# Reading a minibinder interface on a MerR family regulator

The target is a MerR family transcriptional regulator from Rhodobacterales, or possibly one domain of it.

Target sequence: MRKTEPDVDVVDIVSLQDLCRFCQADEAWVVELVEHGVLNPSGTTIQSWRFRGLSIVRAKKARRLNQDLGINAAGIAMVLDLLDQRDAILRKLP

Starting binder, 64 residues: SRQERRRAEILARAGDPNISPAELKEVLAELAAEYVERPDSMSPEERAQYERALIEAADLVLNQ

This is the structural model for those sequences.
Amino acid sequence: MRKTEPDVDVVDIVSLQDLCRFCQADEAWVVELVEHGVLNPSGTTIQSWRFRGLSIVRAKKARRLNQDLGINAAGIAMVLDLLDQRDAILRKLP
Amino acid sequence: SRQERRRAEILARAGDPNISPAELKEVLAELAAEYVERPDSMSPEERAQYERALIEAADLVLNQ
Repeated sequence: MRKTEPDVDVVDIVSLQDLCRFCQADEAWVVELVEHGVLNPSGTTIQSWRFRGLSIVRAKKARRLNQDLGINAAGIAMVLDLLDQRDAILRKLP
Repeated sequence: SRQERRRAEILARAGDPNISPAELKEVLAELAAEYVERPDSMSPEERAQYERALIEAADLVLNQ
């Protein structure tokens, strides 16, 4: 099989504990991100949460925005949503 | 109004090319708080100005 860009699919589904390890973040921080909609895992309880592998990238961005700019989880959610909207528009342009 | 003047001051500080990193951090926290807590008190133009400032700051952090 040809290798492809989605090698990240090997870690496509991760638990809260694994996400925290990959992002060097504590569970309380990740819970805050979920509460504000920055991350959207499947599952009904914290113990059953399953995150897509791309959540690792998003959590790292959130951590950098918090550390470098000092904005809280609510502000991070708004900023990342704005960036997502801009990126969606740019993807549709030639 | 007093809110409009405060927001204009926040945007002016955010656009200052000589702003220190510590002051930039404070200004961006103020931008986010106003954007999140008082969206209904902003005009559409003012809201768009805040959104652009937030995007520019985030781009500097995330693309550097």

The site on the target spans two helical stretches and the loop holding Gly70 and Ile71. Leu65, Leu69, Met78, Val79, Leu82 and Leu83 offer hydrophobic surface, while Lys61, Arg64, Gln67, Asp68 and Arg86 supply polar and charged groups. The binder meets it with its second and third helices.

All structures and outcomes here are computed predictions, with no measured affinities behind them. Each mutant is compared with the template, the best design so far.

## 1. Ile55 to Lys

Ile55, in the binder's third helix, rests against target Leu82, Leu83 and Arg86. With Lys there, the predicted interaction suffers, and the template stays. No reliable bound arrangement emerges, probably because a positive charge sits poorly between two leucines and an arginine.

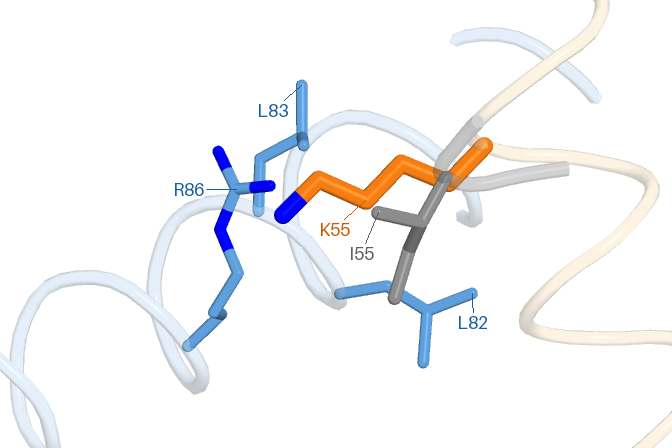
Ile55 to Lys, overlaid on the template's pose, with the old side chain gray, the new one orange and target Leu82, Leu83 and Arg86 blue. Here and below, any dashes link polar atoms that lie close in one sampled model; the text goes by what most predictions agree on, which may be fewer bonds.

## 2. Leu62 to Met

Binder Leu62, late in the third helix, touches target Lys61 and Leu65. The replacement is predicted to strongly disfavor binding, and the mutant cannot be placed with confidence. Met is also hydrophobic, so its flexibility and unbranched shape may be the difficulty.

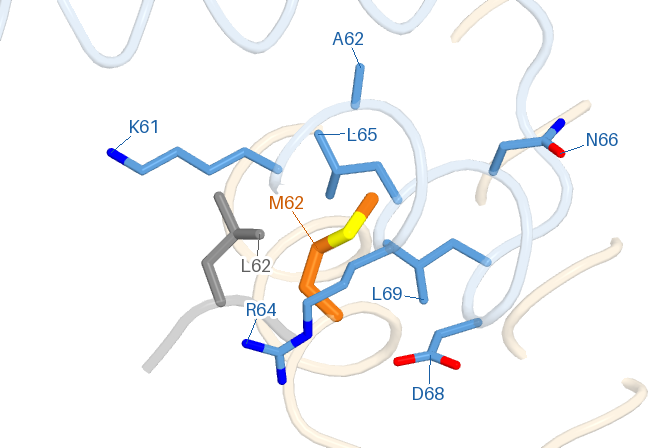
Leu62 to Met, overlaid on the template's pose, near target Lys61, Arg64 and Leu65.

## 3. Glu51 to Leu

Glu51, in the binder's third helix, lies against target Leu82. Leu here impairs predicted binding and leaves the docking uncertain. Pairing two leucines looks attractive, but this position may be partly exposed and better served by a polar group.

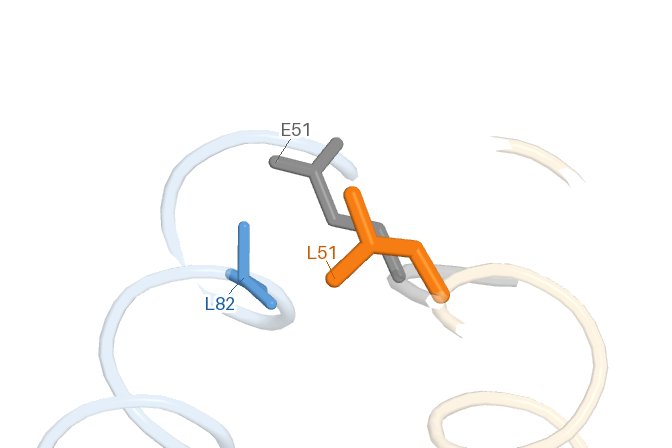
Glu51 to Leu beside target Leu82.

## 4. Pro39 to Arg

Pro39, in the binder's second helix, has no lasting contact with the target. According to the structural model, Arg increases binding, and this mutant becomes the template.

Arg39 reaches target Met78, and binder Ala58 gains contact with target Leu83. The long hydrocarbon stem of Arg can lie along a methionine, and removing proline may also steady the helix.

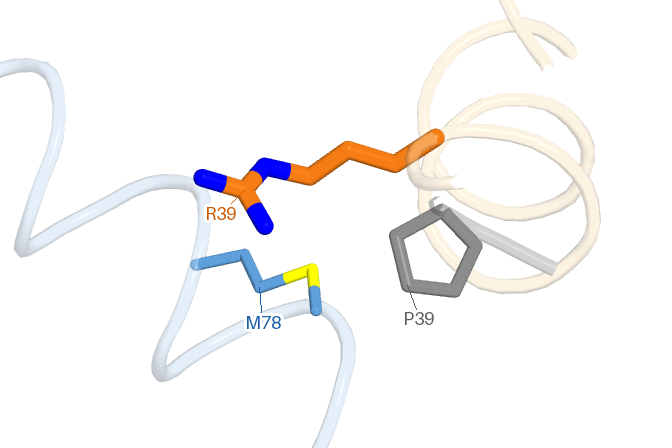
Pro39 to Arg beside target Met78.

## 5. Leu54 to Ile

In the template, third-helix Leu54 touches target Val79. With Ile, the computed affinity rises, and the replacement is carried forward.

Ile54 meets target Met78 and Leu82 instead, while binder Ala32 loses target Ile71 and binder Tyr35 loses target Leu82. Branching nearer the backbone seems to fit this patch well enough to outweigh those losses.

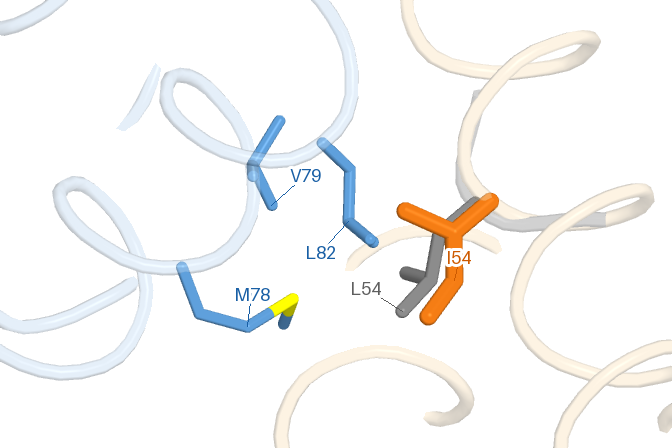
Leu54 to Ile among target Met78, Val79 and Leu82.

## 6. Arg39 to His, Glu51 to Lys and Leu60 to Arg

Binder Arg39 now only grazes target Met78, Glu51 touches target Leu82, and third-helix Leu60 has no regular partner. This mutant is predicted to bind far less tightly than the template, with no dependable placement. Charge reversal at position 51 is one possible cause, but the three effects cannot be separated.

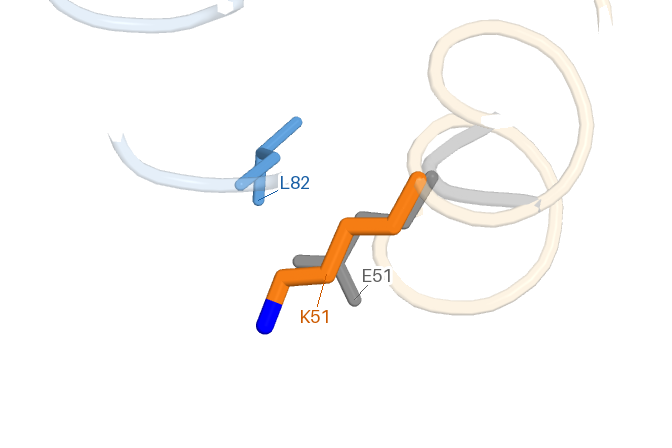
Glu51 to Lys beside target Leu82.

## 7. Leu28 to Lys

Leu28, in the binder's second helix, leans on target Leu69. The modelled interaction suffers badly with Lys.

Lys28 hardly reaches that leucine, and binder Lys25 loses it. Binder Ile54 shifts from target Met78 to Val79, and contacts gained elsewhere do not compensate. A charge beside this hydrophobic surface is the likely cost.

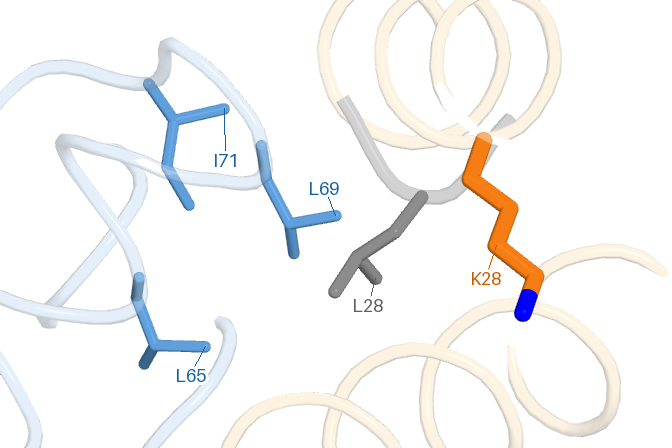
Leu28 to Lys near target Leu65, Leu69 and Ile71.

## 8. Lys25 to Ser, Ala58 to Leu and Asp59 to Glu

Lys25, in the binder's second helix, forms a salt bridge with target Asp68 and touches target Leu69. In the third helix, Ala58 meets target Leu83 and Asp59 pairs with target Arg86.

Together, the replacements heavily disfavor predicted binding, and no trustworthy complex results. Ser cannot keep a salt bridge, Leu may crowd its neighbors and Glu moves a charge outward, so any of them could contribute.

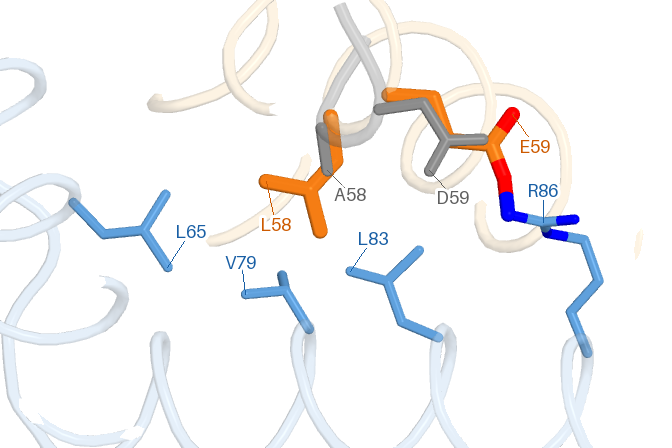
Ala58 to Leu and Asp59 to Glu near target Leu65, Val79, Leu83 and Arg86.

## 9. Glu51 to Met

Binder Glu51 still lies against target Leu82. Met greatly impairs computed binding. It touches the same leucine, so the contacts do not explain the loss. As with Leu, a sizeable hydrophobic side chain seems unwelcome here.

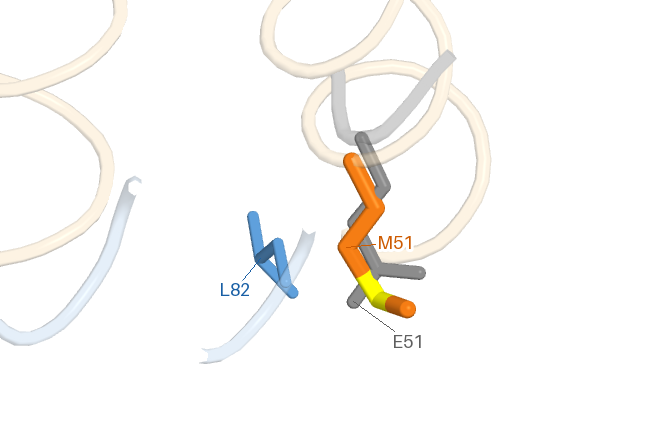
Glu51 to Met beside target Leu82.

## 10. Lys25 to Tyr

This replacement alters only binder Lys25, the partner of target Asp68 and Leu69. In the structural model, Tyr sharply decreases binding. The ring keeps the leucine contact but loses the salt bridge, suggesting that packing cannot substitute for a flexible, positively charged side chain.

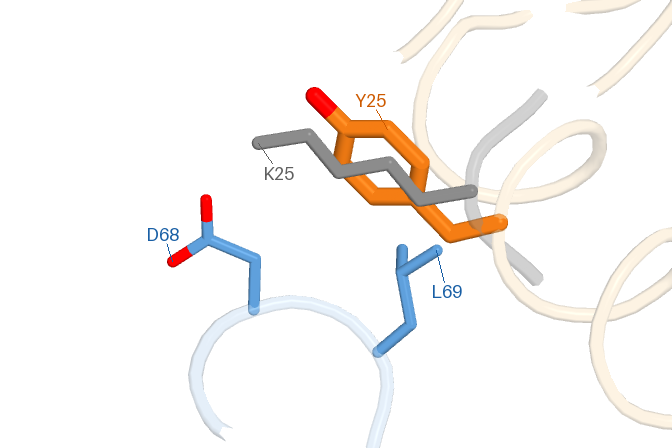
Lys25 to Tyr beside target Asp68 and Leu69.

## 11. Leu62 to Pro

Binder Leu62 touches target Lys61 and Leu65 and makes a backbone hydrogen bond to target Arg64. With Pro, the expected affinity falls steeply, and the binder's position becomes uncertain. Proline lacks an amide hydrogen and probably distorts the helix end that presents these contacts.

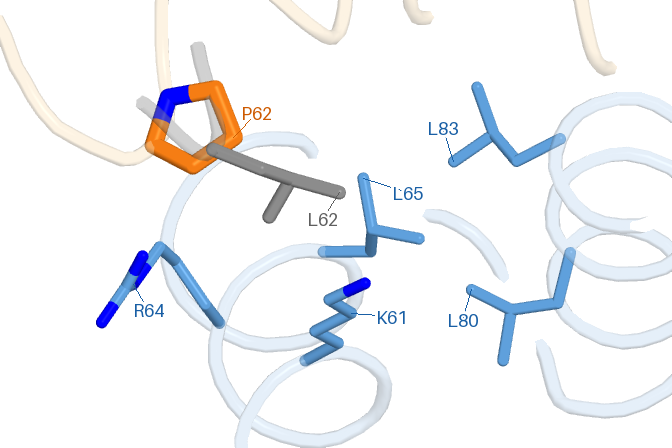
Leu62 to Pro near target Lys61, Arg64 and Leu65.

## 12. Leu28 to Gly, Leu60 to Arg and Gln64 to Met

Binder Leu28 contacts target Leu69, while Leu60 and the terminal Gln64 have no steady partners. This mutant is predicted to bind more tightly than the template, and all three replacements are carried forward.

Gly28 only brushes target Leu69 and Ile71, Met64 grazes target Arg64, and Arg60 stays unengaged. Binder Lys25 trades its salt bridge for a hydrogen bond to the backbone of target Gln67 and contact with target Gly70. Binder Ala29 gains a backbone-to-backbone hydrogen bond with target Leu69.

Glycine may let the helix approach the target's loop in a way that Lys did not, although no mutant isolates its contribution.

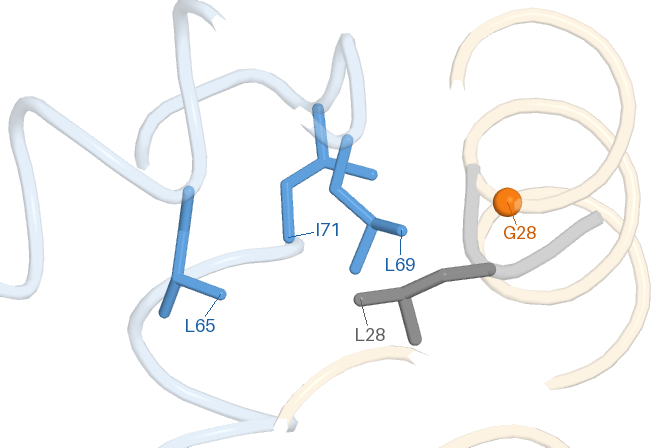
Leu28 to Gly near target Leu65, Leu69 and Ile71.

## 13. Val61 to Ile

Val61, in the binder's third helix, nestles among target Arg64, Leu65, Asp68 and Leu69, with a backbone hydrogen bond to the arginine. The predicted interaction suffers greatly with Ile.

The hydrogen bond survives, but packing against target Arg64 and Leu65 is lost. Binder Lys25 returns to its salt bridge and leaves target Gln67, Leu69 and Gly70. One extra carbon apparently overfills a snug space.

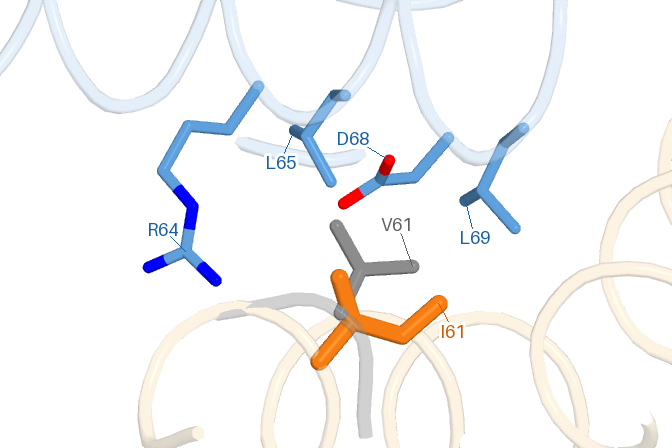
Val61 to Ile among target Arg64, Leu65, Asp68 and Leu69.

## 14. Leu62 to Phe

Binder Leu62 retains its contacts with target Lys61, Arg64 and Leu65. Phe has a roughly neutral influence on predicted binding, so the template keeps Leu.

The ring lies against all three residues, though the backbone hydrogen bond is gone and several other contacts shift. Given the results with Met and Pro, this position seems to need firm hydrophobic bulk that suits a helix.

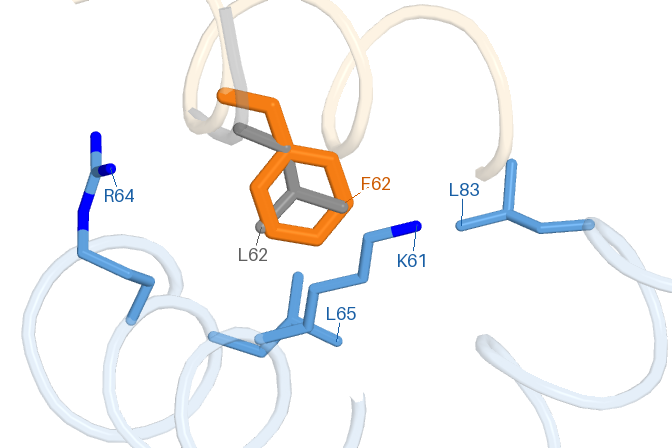
Leu62 to Phe near target Lys61, Arg64, Leu65 and Leu83.

## 15. Lys25 to Asp

Binder Lys25 hydrogen-bonds to the backbone of target Gln67 and runs along target Asp68, Leu69 and Gly70. Asp severely impairs modelled binding.

Asp25 bonds to the backbone of target Gly70 instead, binder Ala29 loses its hydrogen bond, and binder Ile54 loses target Met78. Shorter reach and repulsion from target Asp68 are plausible causes.

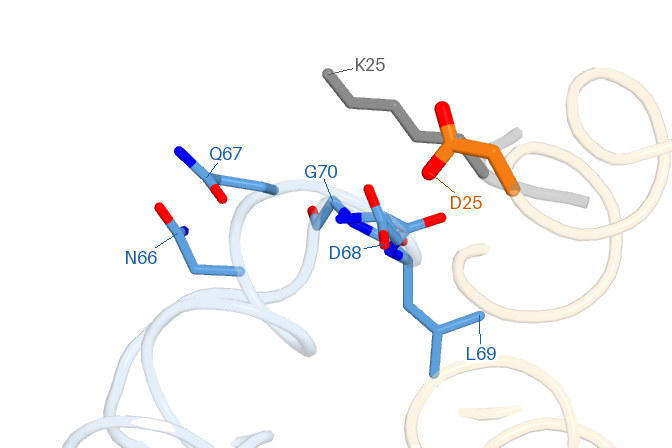
Lys25 to Asp near target Gln67, Asp68, Leu69 and Gly70.

## 16. Gln49 to Met

Gln49, in the binder's third helix, makes no persistent target contact. According to the model, Met leaves binding essentially unaffected, and it is not adopted. It finds no partner either, presumably because the position lies outside the interface.

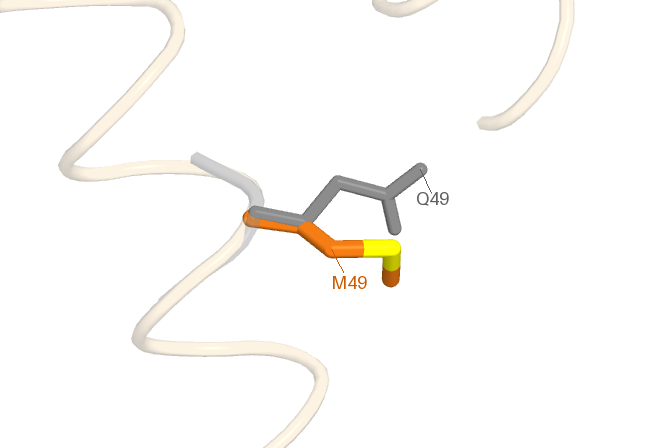
Gln49 to Met, with no target residue near enough to draw.

## 17. Ala29 to Leu

Ala29, in the binder's second helix, shares a backbone hydrogen bond with target Leu69 and touches target Gly70. With Leu, the predicted affinity falls. The bond remains, but packing moves from target Gly70 to Ile71. A small residue probably sits more comfortably against this loop.

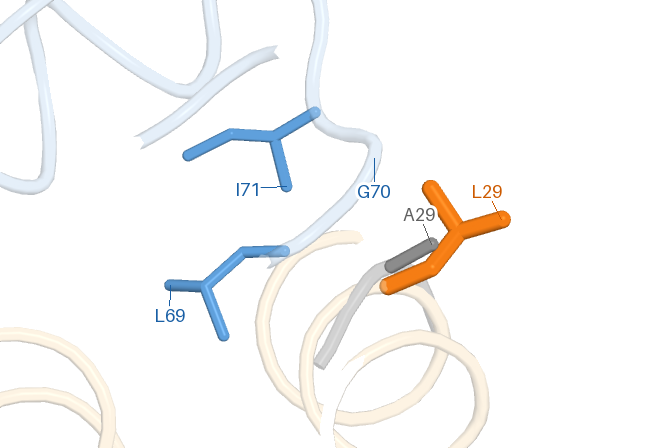
Ala29 to Leu near target Leu69, Gly70 and Ile71.

## 18. Glu51 to Ser

Binder Glu51 has target Leu82 as its partner. The Ser mutant is expected to bind about as tightly as the template, which stays unchanged. Ser keeps the contact, so the negative charge appears dispensable. Polarity may be what Glu and Ser offer that Leu and Met lack.

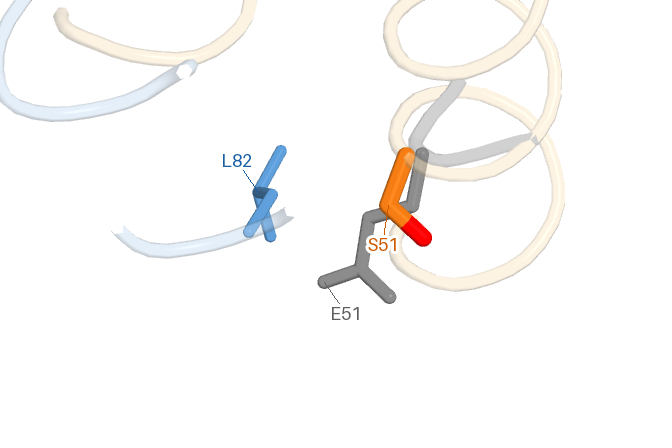
Glu51 to Ser beside target Leu82.

## What the target wants from a binder

The best design is mutant 12, carrying Leu28 to Gly, Pro39 to Arg, Leu54 to Ile, Leu60 to Arg and Gln64 to Met. It is predicted to bind far better than the starting binder, and its interface is modelled with confidence.

Final sequence: SRQERRRAEILARAGDPNISPAELKEVGAELAAEYVERRDSMSPEERAQYERAIIEAADRVLNM

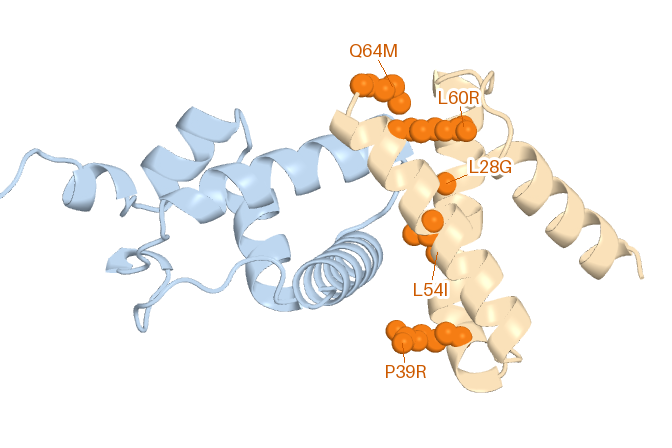
The final complex, with the target pale blue, the binder pale orange and side chains that differ from the start as orange spheres.

The predictions favor a closely fitted hydrophobic face on the binder's third helix. Ile54, Ile55 and Ala58 cover target Met78, Leu82 and Leu83, while Val61 and Leu62 meet the region around target Leu65. Shape matters: Ile is preferred to Leu at position 54, Val to Ile at 61, and Leu or Phe to Met at 62. Binder Asp59 adds a salt bridge to target Arg86, though it is never tested alone.

On the second helix, they favor a long, positive Lys25 and a small Ala29 against the target stretch from Gln67 to Gly70. Gly28 is favored only as part of a combined replacement. Binder Tyr35 and Val36 cover target Met78, and Arg39 is preferred to Pro despite having no firm contact in the final complex.

In the binder, the predictions argue against Lys at 28 or 55, Tyr or Asp at 25, extra bulk at 29 or 61, and Pro at 62. At position 51 they favor Glu or Ser over Leu or Met, even though the target residue it touches is hydrophobic.